# A nanobody against a bacterial Hsp70 family protein

Target, a bacterial Hsp70 family protein: MGKVIGIDFGTTFSVIAHVNEHGQPEIIPNLESERITPSVIMFEDNLVTVGKIAKQSARAVPEQIVEFVKREMGKSKVEFFRAFNQKDYSPEELSALVLRKLKQDAETYLNEEVTDAVITVPAYFHDAEREATRNAGKIAGLNVLQVMNEPTAAALAYGYRPVG

Starting nanobody (both chains are numbered sequentially): QVKLEESGGGLVQAGGSLRLSCAASERILGIDALAWFRQAPGAEREFVAVIFWIGGDTYYADSVKGRFTISRDNAKVTVYLQMNNLKREDTAVYFCAVEAFDYSSKYPGTATYWGQGTQVTVSS

Backbone model:
Amino acid sequence: MGKVIGIDFGTTFSVIAHVNEHGQPEIIPNLESERITPSVIMFEDNLVTVGKIAKQSARAVPEQIVEFVKREMGKSKVEFFRAFNQKDYSPEELSALVLRKLKQDAETYLNEEVTDAVITVPAYFHDAEREATRNAGKIAGLNVLQVMNEPTAAALAYGYRPVG
Amino acid sequence: QVKLEESGGGLVQAGGSLRLSCAASERILGIDALAWFRQAPGAEREFVAVIFWIGGDTYYADSVKGRFTISRDNAKVTVYLQMNNLKREDTAVYFCAVEAFDYSSKYPGTATYWGQGTQVTVSS
Repeated sequence: MGKVIGIDFGTTFSVIAHVNEHGQPEIIPNLESERITPSVIMFEDNLVTVGKIAKQSARAVPEQIVEFVKREMGKSKVEFFRAFNQKDYSPEELSALVLRKLKQDAETYLNEEVTDAVITVPAYFHDAEREATRNAGKIAGLNVLQVMNEPTAAALAYGYRPVG
Repeated sequence: QVKLEESGGGLVQAGGSLRLSCAASERILGIDALAWFRQAPGAEREFVAVIFWIGGDTYYADSVKGRFTISRDNAKVTVYLQMNNLKREDTAVYFCAVEAFDYSSKYPGTATYWGQGTQVTVSS
């Protein structure tokens, strides 16, 4: 049985957290040893890069960059897509690229397989956007245990606390 | 501590108009979206409209499309809701909300700030 993480999948930045061996919420750093990860995707011929490098490249190669994908969640591929490497990507598929990077960073940090996640969503998300979020997690290789409202419930993945 | 304050509510006859505004007590960094929600007595809070900070795109609940317009003031965190052709079904407490990324918390991440609400009552 793999580890469970909390994910704050944000429009501009994402955060990963888990409950540590002492029962306390802990932020999981990414591969760059940073506590936040830009929610930015860069497409190259044979490579998809997510995070800081993608963000830093946005001015130089804007046509290869996807950002703000969370704003498009819930739309079908007919309503919104981005085409790269002979494939049309839906908002769910684009979001899954970000989520997969977060999963992989968490696995590296924990030195364990991560199979399950709780993902936070904005209060303005409706049923379609919440379902799209679950689907994106599934595409990324995560069993999405719960989709819940902000705030950083990702840092407290299994505990309830009131939104302030 | 950021506080949001709504204003502009009140009593209006069906077919009339109101303009709501909401201001933050201080500058909010990392804003992604500003939104309006409403809650009628005995109902759950429901989404009304959202405007995204970067790009300014807007999105509306089906029940208010064509009648309500969300807008914002870039100089300060202020969001507006112009409500036209009001109906009795629009009677509710209206709440503003700001979604932003909180860099300074012990647990960085997305946070939503809520106002206390302003009453809108639409009479026949």

Every structure and binding verdict here came from computation, not from experiment.

## The binder's loops around target Lys70 and Arg71

Introducing tyrosine 59 to aspartate and glutamate 99 to valine into the binder sharply lowered its predicted affinity, leaving no reliable pose. Tyr59 had only grazed target Glu129, whereas Glu99 had formed a salt bridge with target Lys70 and a hydrogen bond with target Tyr124. Valine can make neither, so it was the likelier cause. The starting design remained the incumbent, the best so far.

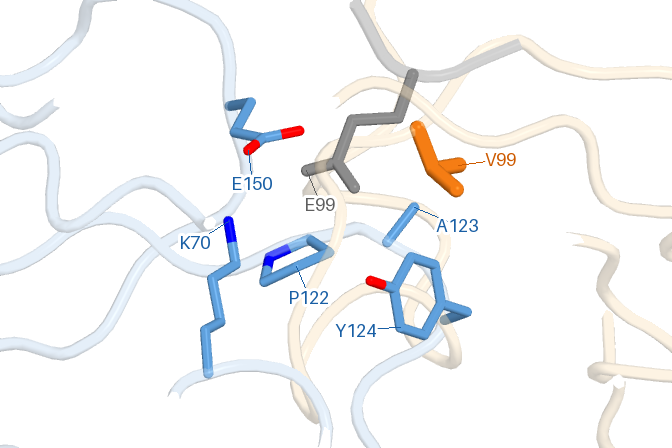
Glutamate 99 to valine, overlaid on the incumbent's pose near target Lys70, Tyr124 and Glu150, with the old side chain gray, the new one orange and target residues blue. Throughout, dashed lines are the polar contacts of just the one model drawn; the text goes by what most predictions agree on, which may be fewer bonds.

Aspartate 32 to serine, alanine 33 to valine, glutamate 99 to lysine and proline 108 to valine together appeared highly detrimental to predicted binding, and the mutant could not be confidently placed. Asp32 had paired with target Arg71, Ala33 had touched target Tyr124, and Pro108 had nestled against target Ile27, Arg35 and Ile36. Losing both acids and putting a positive charge near target Lys70 probably hurt.

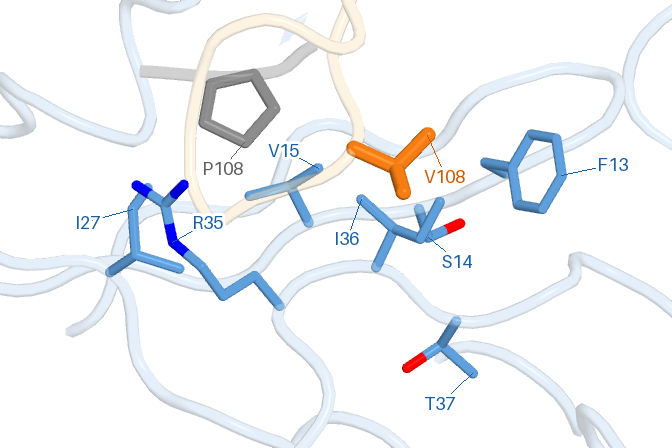
Proline 108 to valine, overlaid on the incumbent's pose beside target Ile27, Arg35 and Ile36.

Leucine 29 to serine, leucine 34 to methionine, tryptophan 53 to serine and isoleucine 54 to threonine, set against the incumbent, were predicted to be about equivalent and were not kept. Binder positions 29 and 34 made no lasting contact, and 53 only brushed target Arg71. Thr54 preserved the packing on target Phe68 and the backbone hydrogen bond to Arg71, suggesting that neither needed isoleucine.

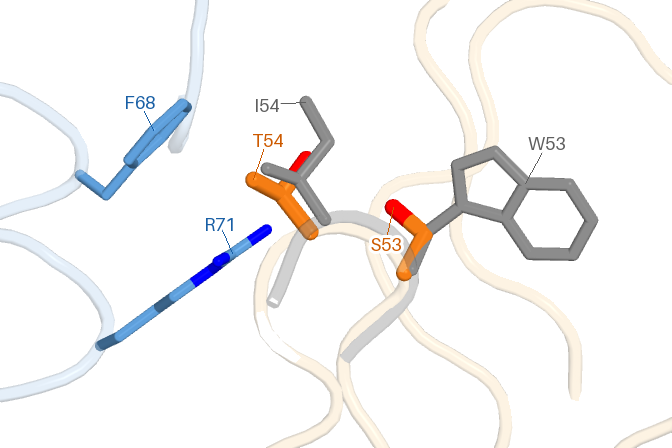
Isoleucine 54 to threonine and tryptophan 53 to serine beside target Phe68 and Arg71.

## CDR3, from target Ile27 to Glu150

Once phenylalanine 52 to valine, phenylalanine 101 to valine, tyrosine 107 to phenylalanine and proline 108 to glycine were introduced, predicted binding became far weaker, with no dependable pose. Phe52 had rested on target Arg71 and Tyr124, Tyr107 on target Pro25 and Ile27, and Phe101 on a hydrophobic patch of target Phe13, Val15 and Ile36. Smaller side chains probably covered less surface, and glycine may have loosened the loop.

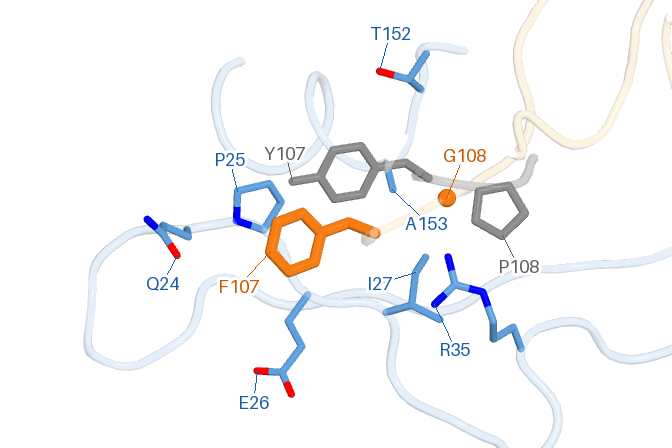
Tyrosine 107 to phenylalanine and proline 108 to glycine near target Pro25, Ile27 and Arg35.

Phenylalanine 52 to isoleucine, lysine 106 to glutamate, threonine 110 to aspartate and alanine 111 to lysine, placed in the incumbent, shifted predicted binding favorably, and this mutant became the incumbent. Glu106 kept the backbone hydrogen bond to target Arg35, and its charge may have suited that arginine better. Lys111 just reached target Glu150. Yet Ile52 lost touch with target Tyr124, Glu99 lost its salt bridge, and Asp110 pressed against the like charges of target Asp8 and Glu150. The contacts did not readily explain the gain.

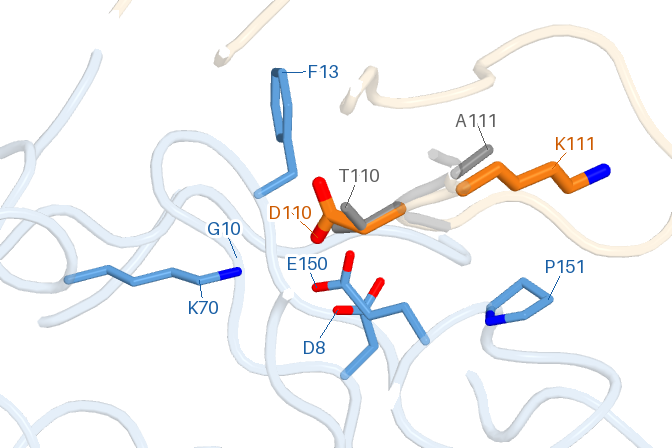
Threonine 110 to aspartate and alanine 111 to lysine near target Asp8 and Glu150.

Next came aspartate 32 to phenylalanine, phenylalanine 101 to glutamate, glycine 109 to serine and aspartate 110 to glycine: predicted binding worsened greatly, and no credible pose emerged. Asp32 had hydrogen-bonded to target Thr11, while Gly109 and Asp110 had lain by target Asp8. Replacing Phe101 with a charge on the hydrophobic patch was plausibly costly, since burying a carboxylate strips away its water.

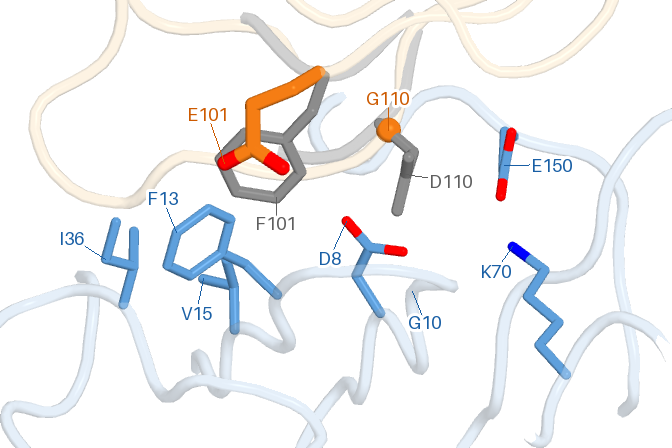
Aspartate 110 to glycine and phenylalanine 101 to glutamate, overlaid on the incumbent's pose near target Asp8, Phe13, Val15 and Ile36.

## Target Thr11 and the surfaces under CDR3

Introducing aspartate 32 to tryptophan and lysine 111 to leucine cut predicted affinity steeply and left the pose uncertain. Lys111 had hardly met target Glu150, so suspicion fell on the bulky ring replacing a small hydrogen-bond acceptor at target Thr11.

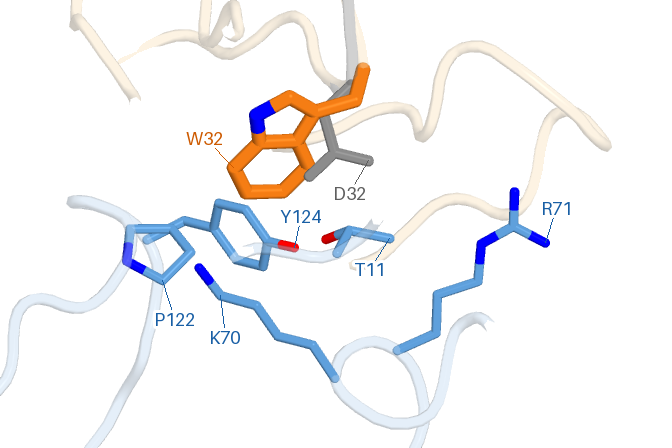
Aspartate 32 to tryptophan near target Thr11 and Arg71.

Aspartate 32 to valine with tyrosine 107 to aspartate appeared very harmful to modelled binding. Val32 lost the hydrogen bond to target Thr11 and only skimmed it. Asp107 gave up tyrosine's packing on target Pro25 and Ile27 and its hydrogen bond to the Pro25 backbone, merely brushing target Arg35. Either loss could have mattered.

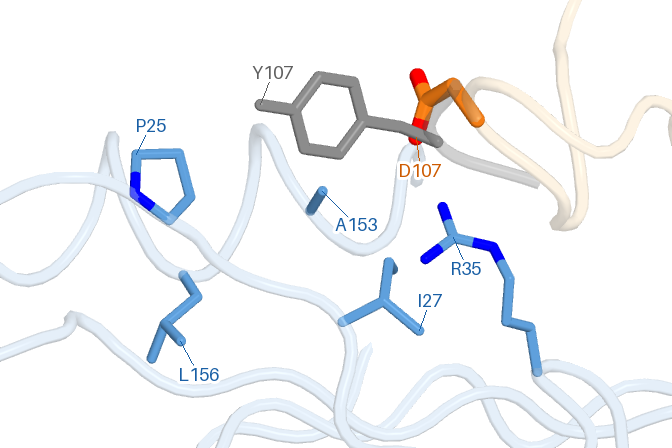
Tyrosine 107 to aspartate near target Pro25, Ile27 and Arg35.

Valine 50 to methionine, glutamate 99 to methionine, tyrosine 103 to phenylalanine and aspartate 110 to histidine, compared with the incumbent, gave much weaker predicted binding and no trustworthy pose. Val50 and Glu99 had both packed on target Tyr124, and Tyr103 on target Phe13 and Ile36. Methionine could not replace Glu99's hydrogen bond to the target Ala123 backbone, and histidine may have crowded target Asp8.

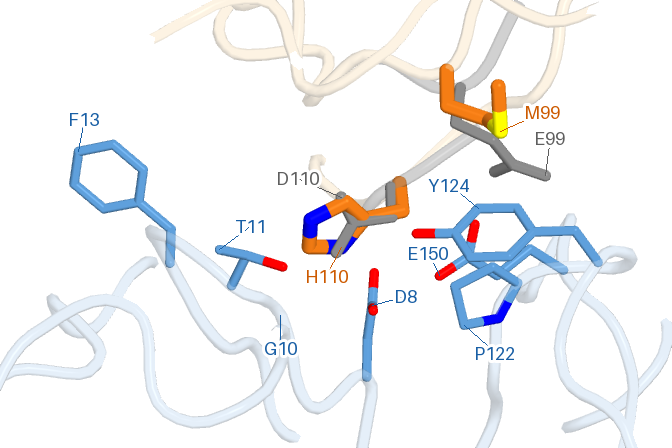
Aspartate 110 to histidine and glutamate 99 to methionine near target Asp8, Tyr124 and Glu150.

Once aspartate 32 to arginine, glutamate 99 to alanine, tyrosine 107 to phenylalanine and aspartate 110 to alanine were in place, the nanobody became a far weaker predicted binder with no settled pose. The mutant shed acids and the hydroxyl near target Pro25, and Arg32 may have been repelled by target Arg71.

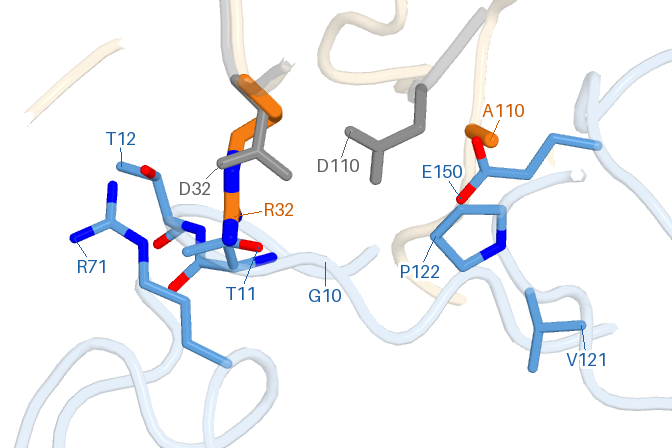
Aspartate 110 to alanine and aspartate 32 to arginine, overlaid on the incumbent's pose near target Thr11, Arg71 and Glu150.

Aspartate 32 to histidine, phenylalanine 101 to valine, proline 108 to valine and aspartate 110 to serine shifted predicted binding very unfavorably, again without a convincing pose. The contacts with target Thr11, Asp8 and the hydrophobic surface around target Ile36 were all challenged at once, so no single substitution could be blamed.

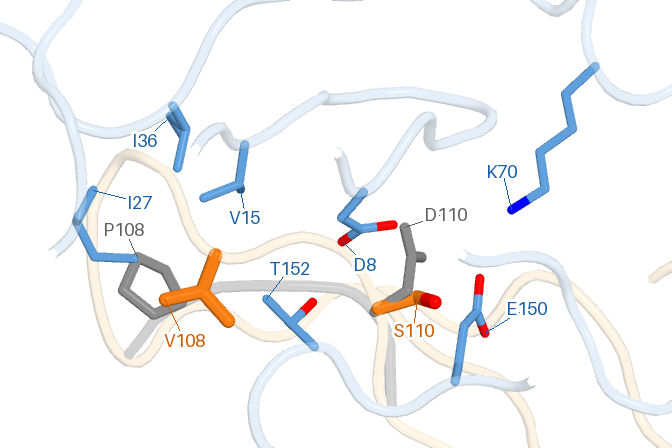
Aspartate 110 to serine and proline 108 to valine, overlaid on the incumbent's pose near target Asp8, Ile27 and Ile36.

## Target Arg71 and the CDR3 tip

For aspartate 32 to glutamate with isoleucine 54 to aspartate, predicted binding improved, and the mutant became the incumbent. Ile54 had by then scarcely reached target Arg71, but Asp54 packed against it and formed a salt bridge. Glu32 lost the hydrogen bond and only lightly touched target Thr11 and Thr12. The new charge pair was the likelier source of the gain, though it was not tested alone.

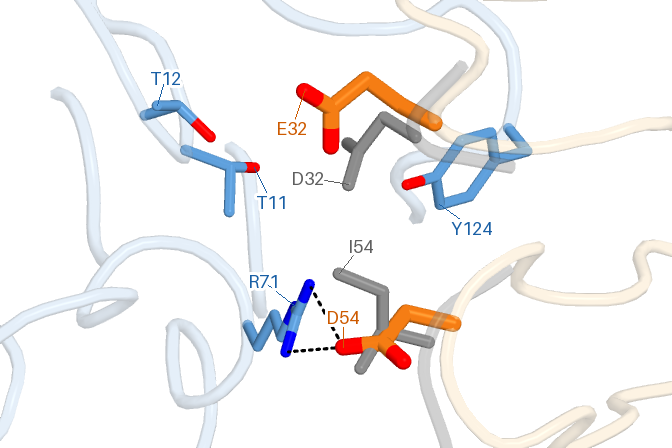
Aspartate 32 to glutamate and isoleucine 54 to aspartate near target Thr11, Thr12 and Arg71.

Introducing phenylalanine 101 to tyrosine, tyrosine 103 to leucine, tyrosine 107 to glutamine and proline 108 to glutamate greatly lowered predicted affinity, and no firm pose remained. The tyrosines had lain on target Phe13, Pro25 and Ile27. A hydroxyl at 101 and a charge at 108 probably suited the greasy surface around target Val15 and Ile36 poorly.

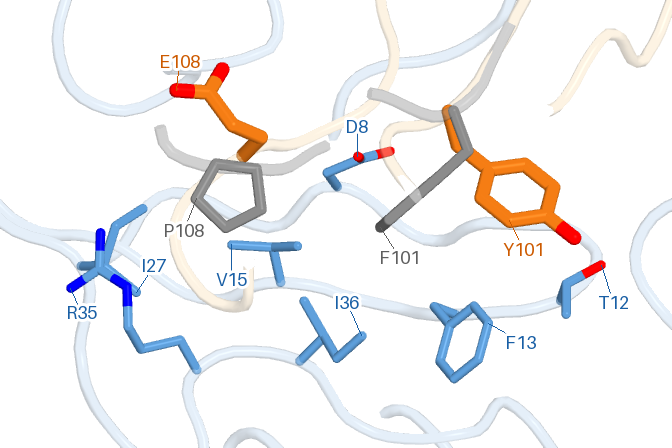
Phenylalanine 101 to tyrosine and proline 108 to glutamate, overlaid on the incumbent's pose near target Phe13, Val15, Ile27 and Ile36.

Glycine 30 to asparagine, isoleucine 52 to phenylalanine, glutamate 106 to lysine and aspartate 110 to threonine appeared detrimental to predicted binding, though less drastically. Asn30 made no lasting contact, and the other substitutions restored starting residues. Phe52 packed on target Tyr124, as Ile52 now did, and Lys106 kept the backbone bond to target Arg35. Thr110 traded repulsion from target Asp8 for a hydrogen bond, and binder Glu32 and Glu99 gained hydrogen bonds too. These contacts did not explain the decline, although Lys106 may have repelled Arg35.

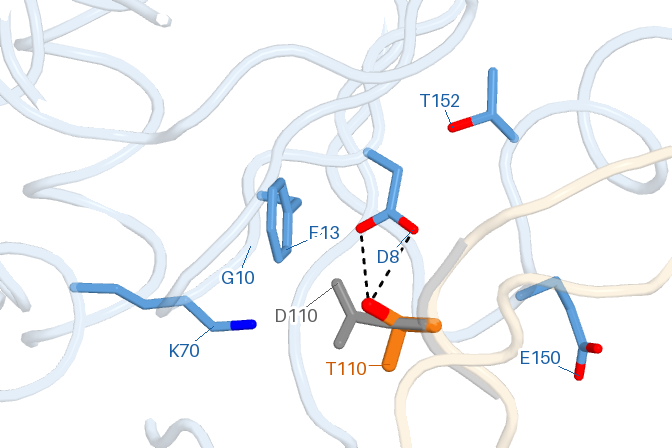
Aspartate 110 to threonine near target Asp8 and Glu150.

Leucine 29 to serine, glycine 30 to asparagine, tyrosine 103 to asparagine and tyrosine 107 to glutamate, against the incumbent, were predicted to bind more strongly and were carried forward. Ser29 and Asn30 stayed clear of the target. Asn103 left target Phe13, and Glu107 only grazed target Ile27 and Arg35, so neither tyrosine was essential. Meanwhile binder Glu32 gained packing on target Thr11 and a salt bridge with target Arg71, which may have outweighed those losses. In hindsight, Val32 looked a likelier culprit than Asp107 in their shared mutant.

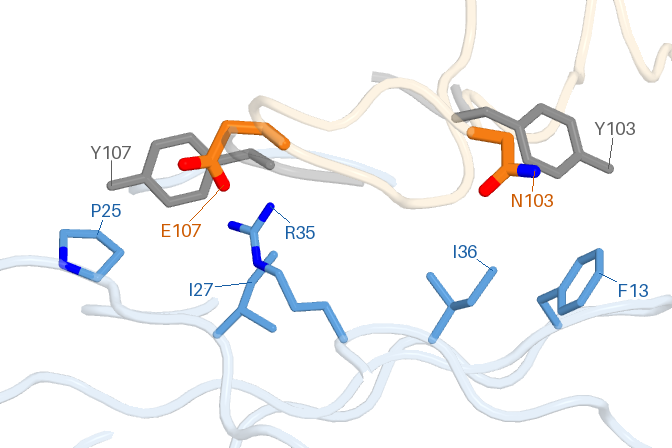
Tyrosine 107 to glutamate and tyrosine 103 to asparagine near target Phe13, Ile27, Arg35 and Ile36.

Once glutamate 32 to aspartate, glutamate 99 to serine, serine 105 to valine and glycine 109 to proline were introduced, predicted binding became far weaker, with no secure pose. Aspartate had served at 32 before, which pointed toward the other substitutions. Serine probably could not match Glu99's packing on target Pro122 and Tyr124, while valine and proline may have distorted the loop where Ser105's backbone bonded to target Arg35.

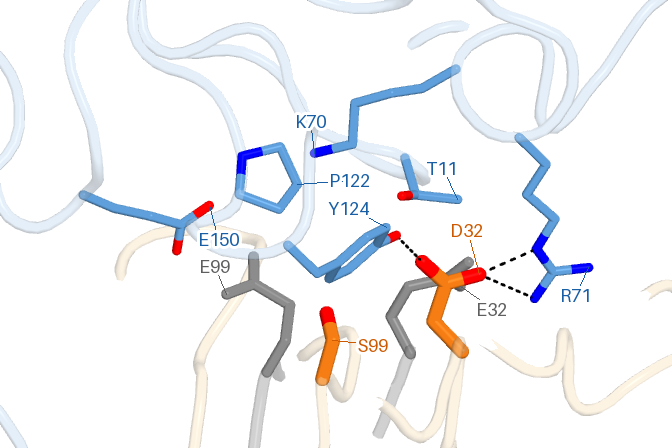
Glutamate 32 to aspartate and glutamate 99 to serine near target Thr11, Arg71, Pro122 and Tyr124.

## What the target wants

The best design combined the three accepted sets of substitutions, had a confidently modelled interface, and was predicted to bind far better than the start.

Final nanobody: QVKLEESGGGLVQAGGSLRLSCAASERISNIEALAWFRQAPGAEREFVAVIIWDGGDTYYADSVKGRFTISRDNAKVTVYLQMNNLKREDTAVYFCAVEAFDNSSEEPGDKTYWGQGTQVTVSS

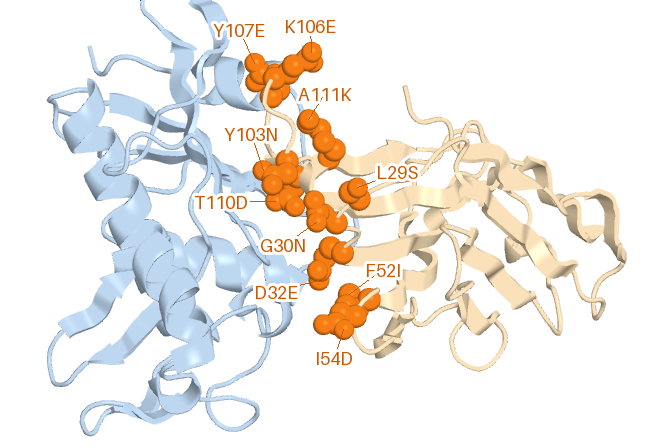
The final complex, with the target pale blue, the binder pale orange and side chains that differ from the start as orange spheres.

The predictions favored acids at binder positions 32 and 54, both pairing with target Arg71. They favored nonpolar packing on target Tyr124 from binder Ala33, Phe37, Phe47, Val50 and Ile52, joined by Glu99. In CDR3 they favored Phe101 on target Phe13, Val15 and Ile36, Pro108 on target Ile27, Arg35 and Ile36, and backbone hydrogen bonds from positions 105 and 106 to target Arg35 and from 110 to target Asp8. Glu106 and Asp110 belonged to the better designs, despite the like charges around Asp110, whereas positions 103 and 107 did not need aromatic rings.

The predictions disfavored non-acidic residues at 32 and every replacement tried for Glu99, Phe101, Pro108 or Gly109. Because substitutions always came in groups, these preferences remained inferences about the individual positions.